# Designing a minibinder against an ArsR-family regulator

The binder covers a largely helical surface of a bacterial ArsR-family DNA-binding transcriptional regulator, where a hydrophobic patch is bordered by polar and charged side chains. All structures and binding outcomes here come from computation, not measurement.

Target sequence: MEVGDTFIAAFSDFFKIVGDTNRLRILFALKDGARSVSQIMDQTELPQTLVSFHLKTLRETGIVETKRSKTFVYYSVHDLQLIDDILSLSKHLEYFQPREVEFEFEWPPWKNCMMWRRDAR

Starting binder, 64 residues: SDILAEAMEAFFRRKGMPDPKERVKKLEEKHGDDDEAIVAELMEIYGIEEYQLMKEFDKDLQNQ

Predicted structure:
Amino acid sequence: MEVGDTFIAAFSDFFKIVGDTNRLRILFALKDGARSVSQIMDQTELPQTLVSFHLKTLRETGIVETKRSKTFVYYSVHDLQLIDDILSLSKHLEYFQPREVEFEFEWPPWKNCMMWRRDAR
Amino acid sequence: SDILAEAMEAFFRRKGMPDPKERVKKLEEKHGDDDEAIVAELMEIYGIEEYQLMKEFDKDLQNQ
Repeated sequence: MEVGDTFIAAFSDFFKIVGDTNRLRILFALKDGARSVSQIMDQTELPQTLVSFHLKTLRETGIVETKRSKTFVYYSVHDLQLIDDILSLSKHLEYFQPREVEFEFEWPPWKNCMMWRRDAR
Repeated sequence: SDILAEAMEAFFRRKGMPDPKERVKKLEEKHGDDDEAIVAELMEIYGIEEYQLMKEFDKDLQNQ
């Protein structure tokens, strides 16, 4: 795969869309199949307007799609592999340090072979 | 979206703003279909977070 400026911009936009806290909640509510707005509200405990607002963004970007059945609109993820791909990234949360709270670390654990490691050794 | 536009109109009406429909139209003209930019502007103006703004919208829609 070629990694150029166009790819980077597209991938960055993709992450911005899926990385919203509430859009992630909605995506995970869809992991087991199509759901109406009220079903998503029940699973996420989010307000109706907020669910609808984020579903519009997800639909316009092609991440979710709609299907009308009688009087209800059902939302589903275009490709459920996306959910698995997002979940596969969760292993990185073990070492991820959010930037909202600054931490100072005197080291990574050592050592083994030096550098700045915990001196409990 | 239609529900967002309707919610904003009801919200402006409850806040006592003059010409609620025209205010919604101006936001839509300014931001186009970028509903996230519209919501971000409202969050900044009223100093509230997205969740609370949307709860206000839900309440305002129920009171129409």

Binder helix 4 lies across target L46, P47, Q48, T49, L50 and F53 and reaches N22 and H54. Helix 3 meets target R23, F53, K56 and T57. Each variant is made from, and compared with, the current lead, initially the starting binder.

## 1. M54L

Binder M54, in helix 4, rests against target T49, L50 and F53. The model reports impaired binding for M54L. Leucine touches the same residues, so its shorter, branched shape may simply fit them less well.

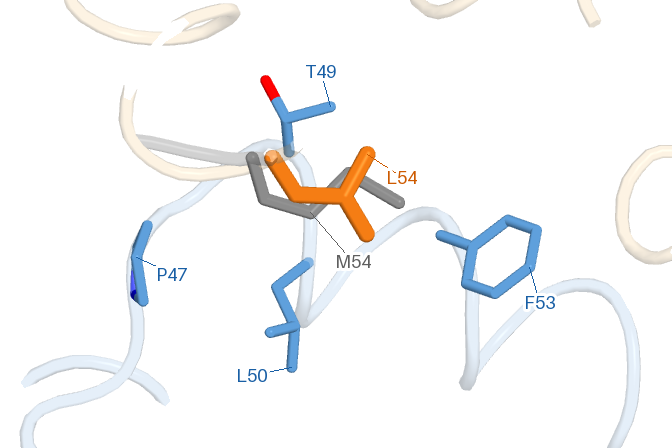
M54L with target P47, T49, L50 and F53, showing the old side chain in gray, the new in orange and target residues in blue. In every panel, a dashed line is a polar contact in that particular model; the discussion ignores those that don't recur across predictions.

## 2. D58L

Binder D58, also in helix 4, touches target P47 and Q48 and hydrogen-bonds to the Q48 and T49 backbone and the T49 side chain. In the D58L variant, the predicted hold is far weaker. No reliable bound structure emerges, probably because leucine's side chain cannot make those bonds.

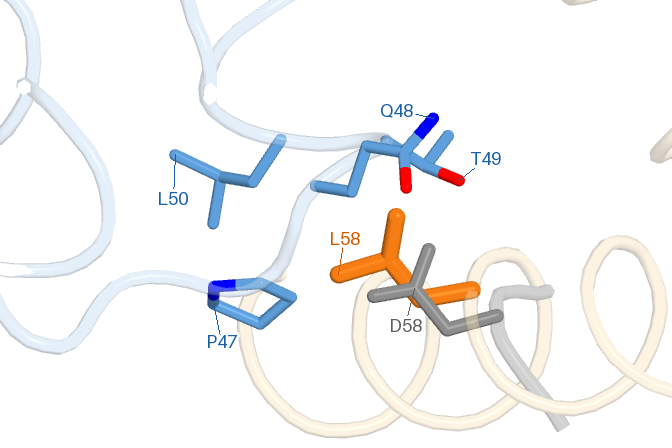
D58L overlaid on the lead's pose, with target P47, Q48, T49 and L50.

## 3. Y51E

Binder Y51, in helix 4, lies against target L46, P47 and L50. Y51E is predicted to outperform the current lead, and replaces it. Glutamate keeps P47 and L50, while binder E50 gains contact with L50. A slimmer side chain may let the helix settle better.

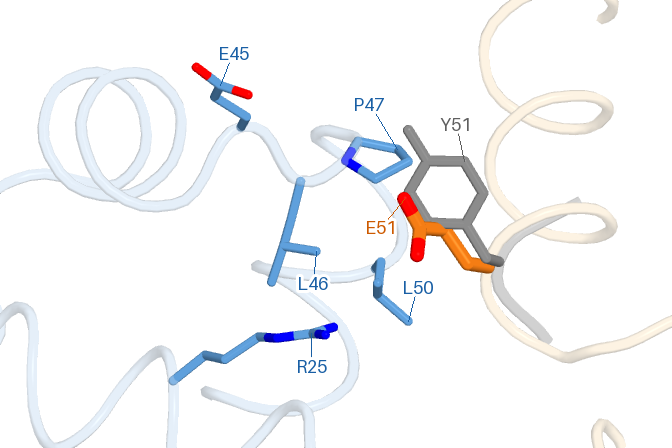
Y51E with target R25, E45, L46, P47 and L50.

## 4. V39W

Binder V39, in helix 3, leans on target F53. The V39W form is modelled to grip far less tightly. Its placement becomes uncertain, suggesting too little room for tryptophan.

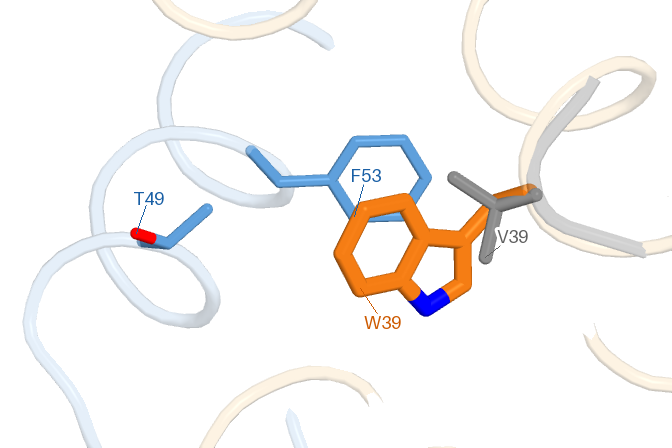
V39W overlaid on the lead's pose, with target T49 and F53.

## 5. E50Q

Binder E50, in helix 4, hydrogen-bonds to target N22 and H54 and touches L50, close to the like-charged D20. After E50Q, a loss in affinity is expected. Glutamine keeps H54 and L50 and reaches F53, but drops the N22 bond. Binder residues 51 and 54 also lose target P47, so the cost may come from a shift of the helix.

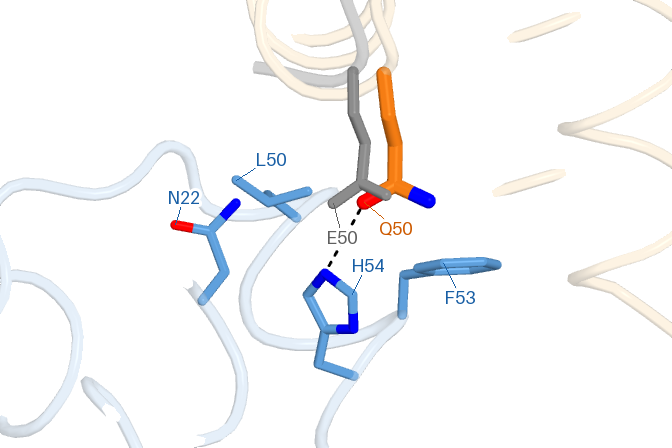
E50Q with target N22, L50, F53 and H54.

## 6. E51W

Binder E51 contacts target P47 and L50. The computed result for E51W is severely impaired binding. The model finds no convincing complex, consistent with this position preferring less bulk.

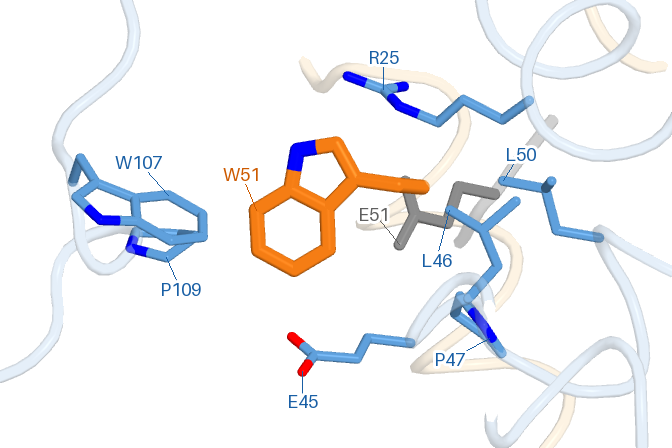
E51W with nearby target residues, including R25, L46, P47 and L50.

## 7. M54F

In the current lead, binder M54 touches target P47, T49, L50 and F53. With M54F, the predicted hold is stronger, and the substitution is carried forward alongside Y51E. Phenylalanine keeps these contacts and adds a backbone hydrogen bond to T49. Its broad, rigid ring probably covers the hydrophobic patch more fully.

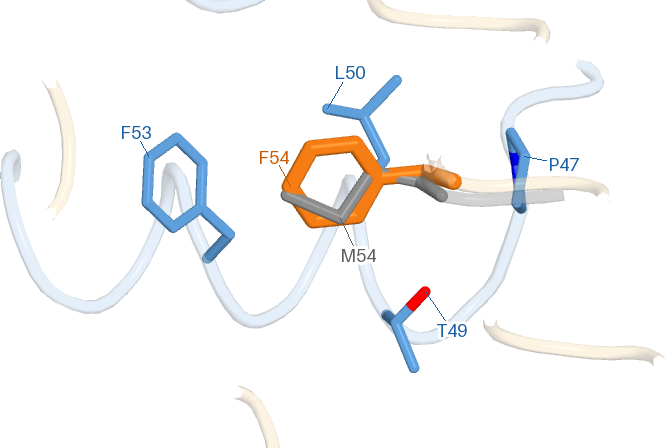
M54F with target P47, T49, L50 and F53.

## 8. V39N

V39N places a polar amide where the binder's valine meets target F53. It is predicted to perform worse than the current lead. Asparagine only grazes the ring, and the salt bridge from binder D35 to target K56 disappears. Valine's nonpolar contact may help seat helix 3.

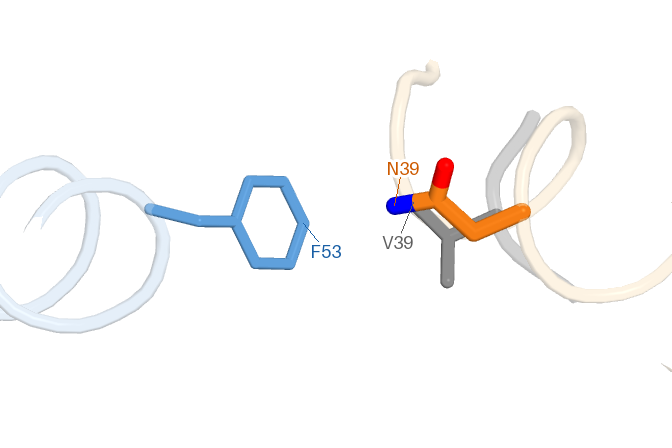
V39N with target F53.

## 9. E50K

E50K reverses the charge of the binder residue that bonds to target N22 and H54, near D20. This form is expected to grip much less tightly. Lysine retains only L50 and makes no salt bridge with D20. Its length and positive charge may both suit the site poorly.

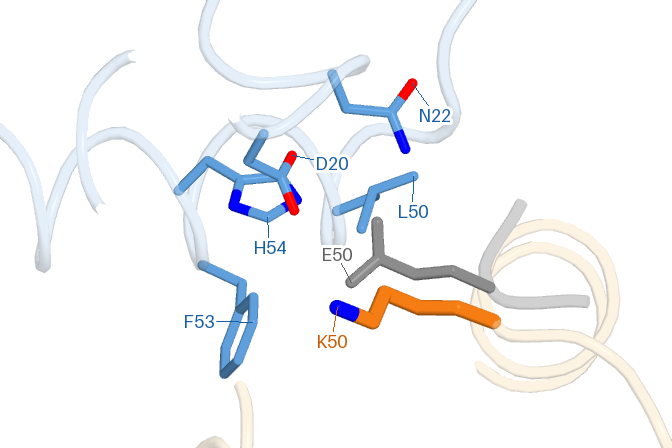
E50K with target D20, N22, L50, F53 and H54.

## 10. D58F

Binder D58 now touches target P47, Q48 and T49, with its hydrogen bonds intact. D58F brings a large predicted loss in affinity. As with leucine, no dependable pose is found, and a hydrophobic side chain seems unable to stand in for those bonds.

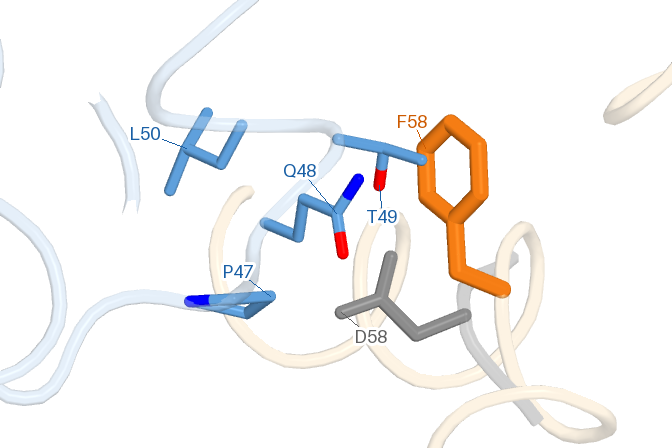
D58F overlaid on the lead's pose, with target P47, Q48, T49 and L50.

## 11. E36N

Binder E36, in helix 3, forms a salt bridge with target R23, hydrogen-bonds to T57 and touches F53. Modelling indicates impaired binding for E36N. Only the F53 contact survives, presumably because asparagine lacks both the charge and the reach.

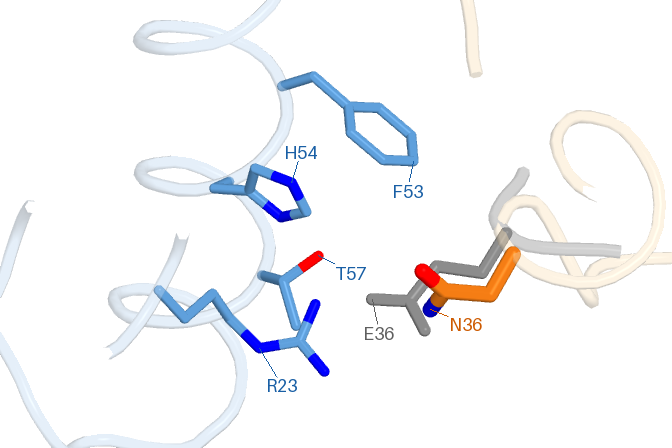
E36N with target R23, F53, H54 and T57.

## 12. F54L

Binder F54 spans target P47, T49, L50 and F53. In the F54L variant, the computed hold is much weaker. Leucine keeps only L50 and F53, and binder E50 loses its bonds to target N22 and H54. The ring seems to position helix 4 as well as cover the patch.

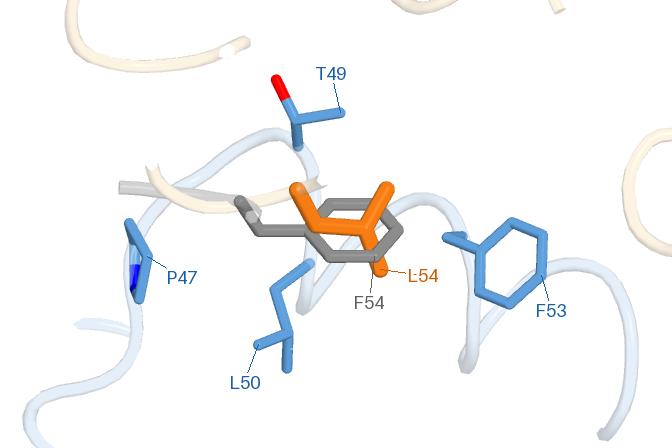
F54L with target P47, T49, L50 and F53.

## 13. L4E

Binder L4, in helix 1, only brushes target F53. L4E is predicted to fall far behind the current lead. No trustworthy pose results. So slight a contact hardly explains this, but a charge here may disrupt the binder's own hydrophobic packing.

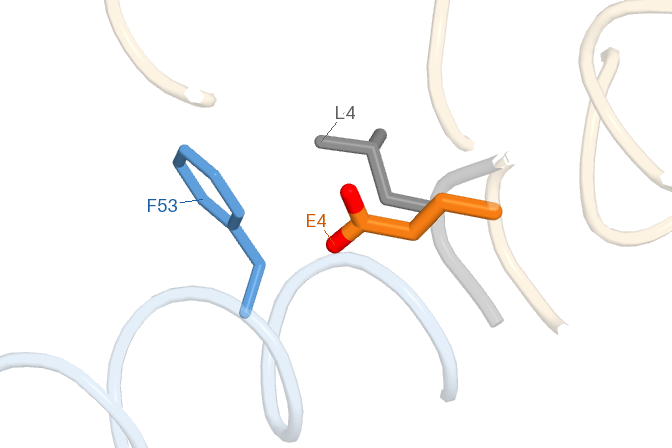
L4E with target F53.

## 14. E50N

E50N puts a shorter, neutral side chain at the binder's link to target N22, H54 and L50. This form is modelled to grip about as tightly, and the current lead stays. Asparagine loses both hydrogen bonds and just skims N22 and L50. Binder I3 and F57 gain contact with target T49, which may compensate, as may removing the charge near D20.

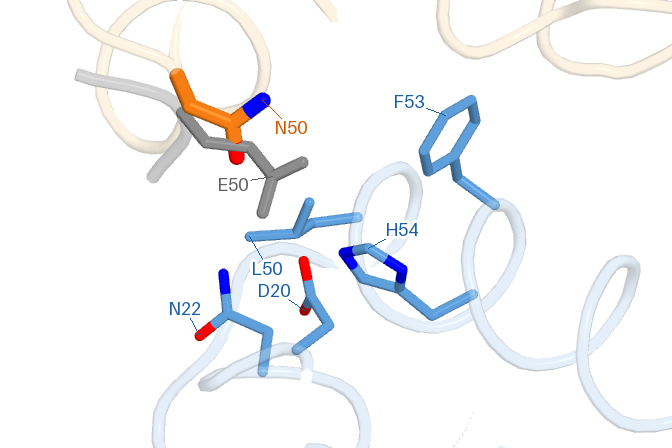
E50N with target D20, N22, L50, F53 and H54.

## 15. E50Q

E50Q returns, now with F54 in the binder, replacing the glutamate bonded to target N22 and H54. Affinity is again expected to drop. This time glutamine keeps both bonds and the L50 contact, though binder D35 loses target F53. Since asparagine does without those bonds at no apparent cost, hydrogen bonding alone cannot explain this position.

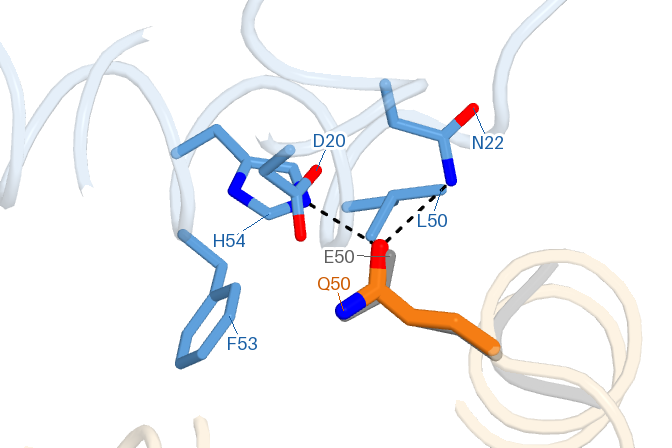
E50Q with target D20, N22, L50, F53 and H54.

## 16. D58E

D58E keeps the charge but lengthens the binder side chain bonded to target Q48 and T49. The prediction is sharply impaired binding. Glutamate retains P47 and the Q48 backbone bond but loses T49 entirely, and binder F54 loses P47. The extra methylene probably carries the carboxylate out of position.

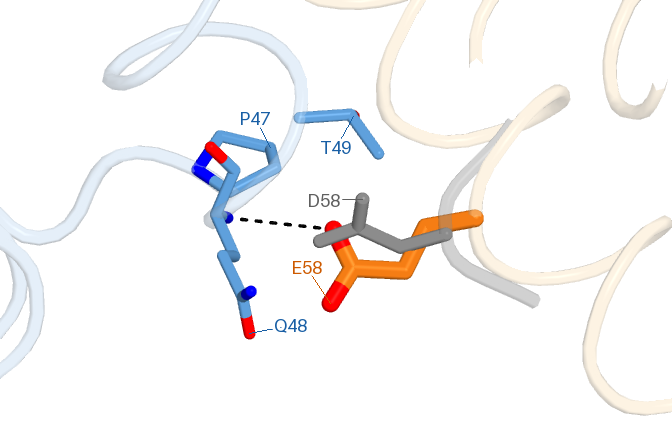
D58E with target P47, Q48 and T49.

## 17. R14H

Binder R14, in helix 1, has no lasting contact with the target. With R14H, the predicted hold is stronger, and this variant becomes the current lead. Histidine makes no steady contact either, so the interface offers no explanation. An indirect effect on the binder's fold is possible.

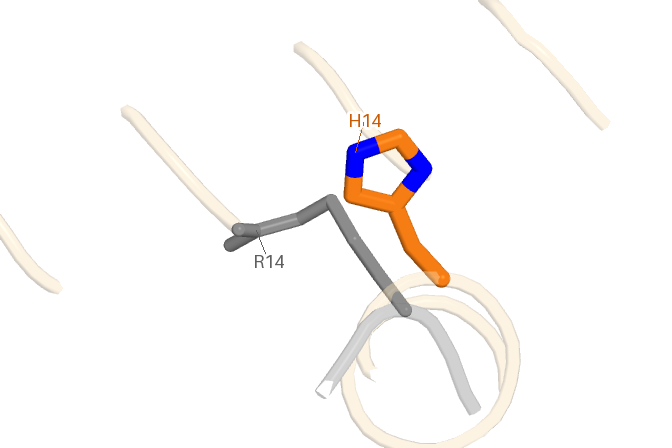
R14H, with no target residue close enough to draw.

## 18. V39L

V39L adds one carbon to the binder's contact with target F53. It is predicted to perform far worse than the current lead. Leucine still touches F53, but the D35 salt bridge to target K56 is lost, as is binder E51's contact with target L50. Even modest extra bulk may push the binder out of position.

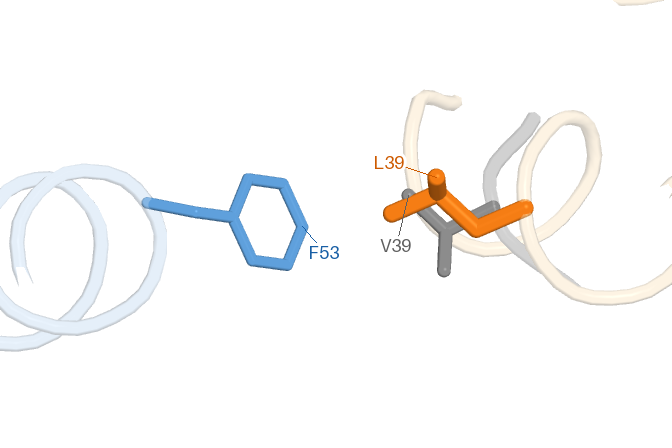
V39L with target F53.

## What the target wants

The best design carries R14H/Y51E/M54F. It has a confidently modelled interface and is predicted to bind far better than the starting binder.

Final sequence: SDILAEAMEAFFRHKGMPDPKERVKKLEEKHGDDDEAIVAELMEIYGIEEEQLFKEFDKDLQNQ

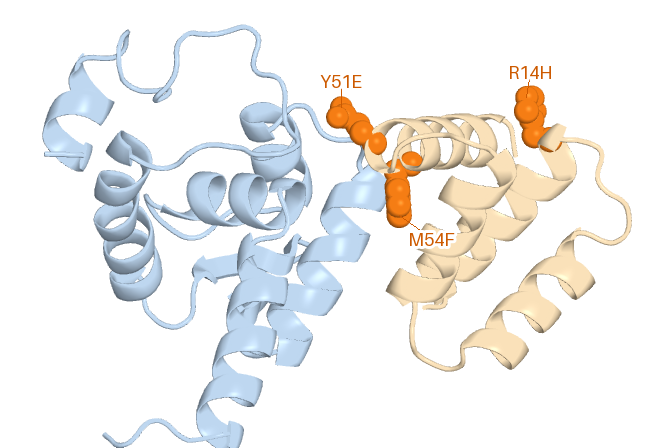
The final complex, with the target pale blue, the binder pale orange and the substituted side chains as orange spheres.

On binder helix 4, the predictions favor phenylalanine at 54, covering target P47, T49, L50 and F53, and aspartate at 58, bonding to target Q48 and T49. They prefer glutamate to large aromatics at 51, and glutamate or asparagine to glutamine or lysine at 50.

On helix 3, they favor a small hydrophobic valine at 39 against target F53 and a long acidic side chain at 36 for target R23. Binder D35 pairs with target K56, though it is never substituted. On helix 1, they favor keeping L4 and, for unclear reasons, histidine at 14.

The changes to avoid, by these predictions, are leucine at 54, hydrophobic or longer side chains at 58, extra bulk or polarity at 39, a short neutral residue at 36 and a negative charge at 4. Shape appears to matter as much as chemical class, since even the conservative D58E and V39L carry large predicted costs.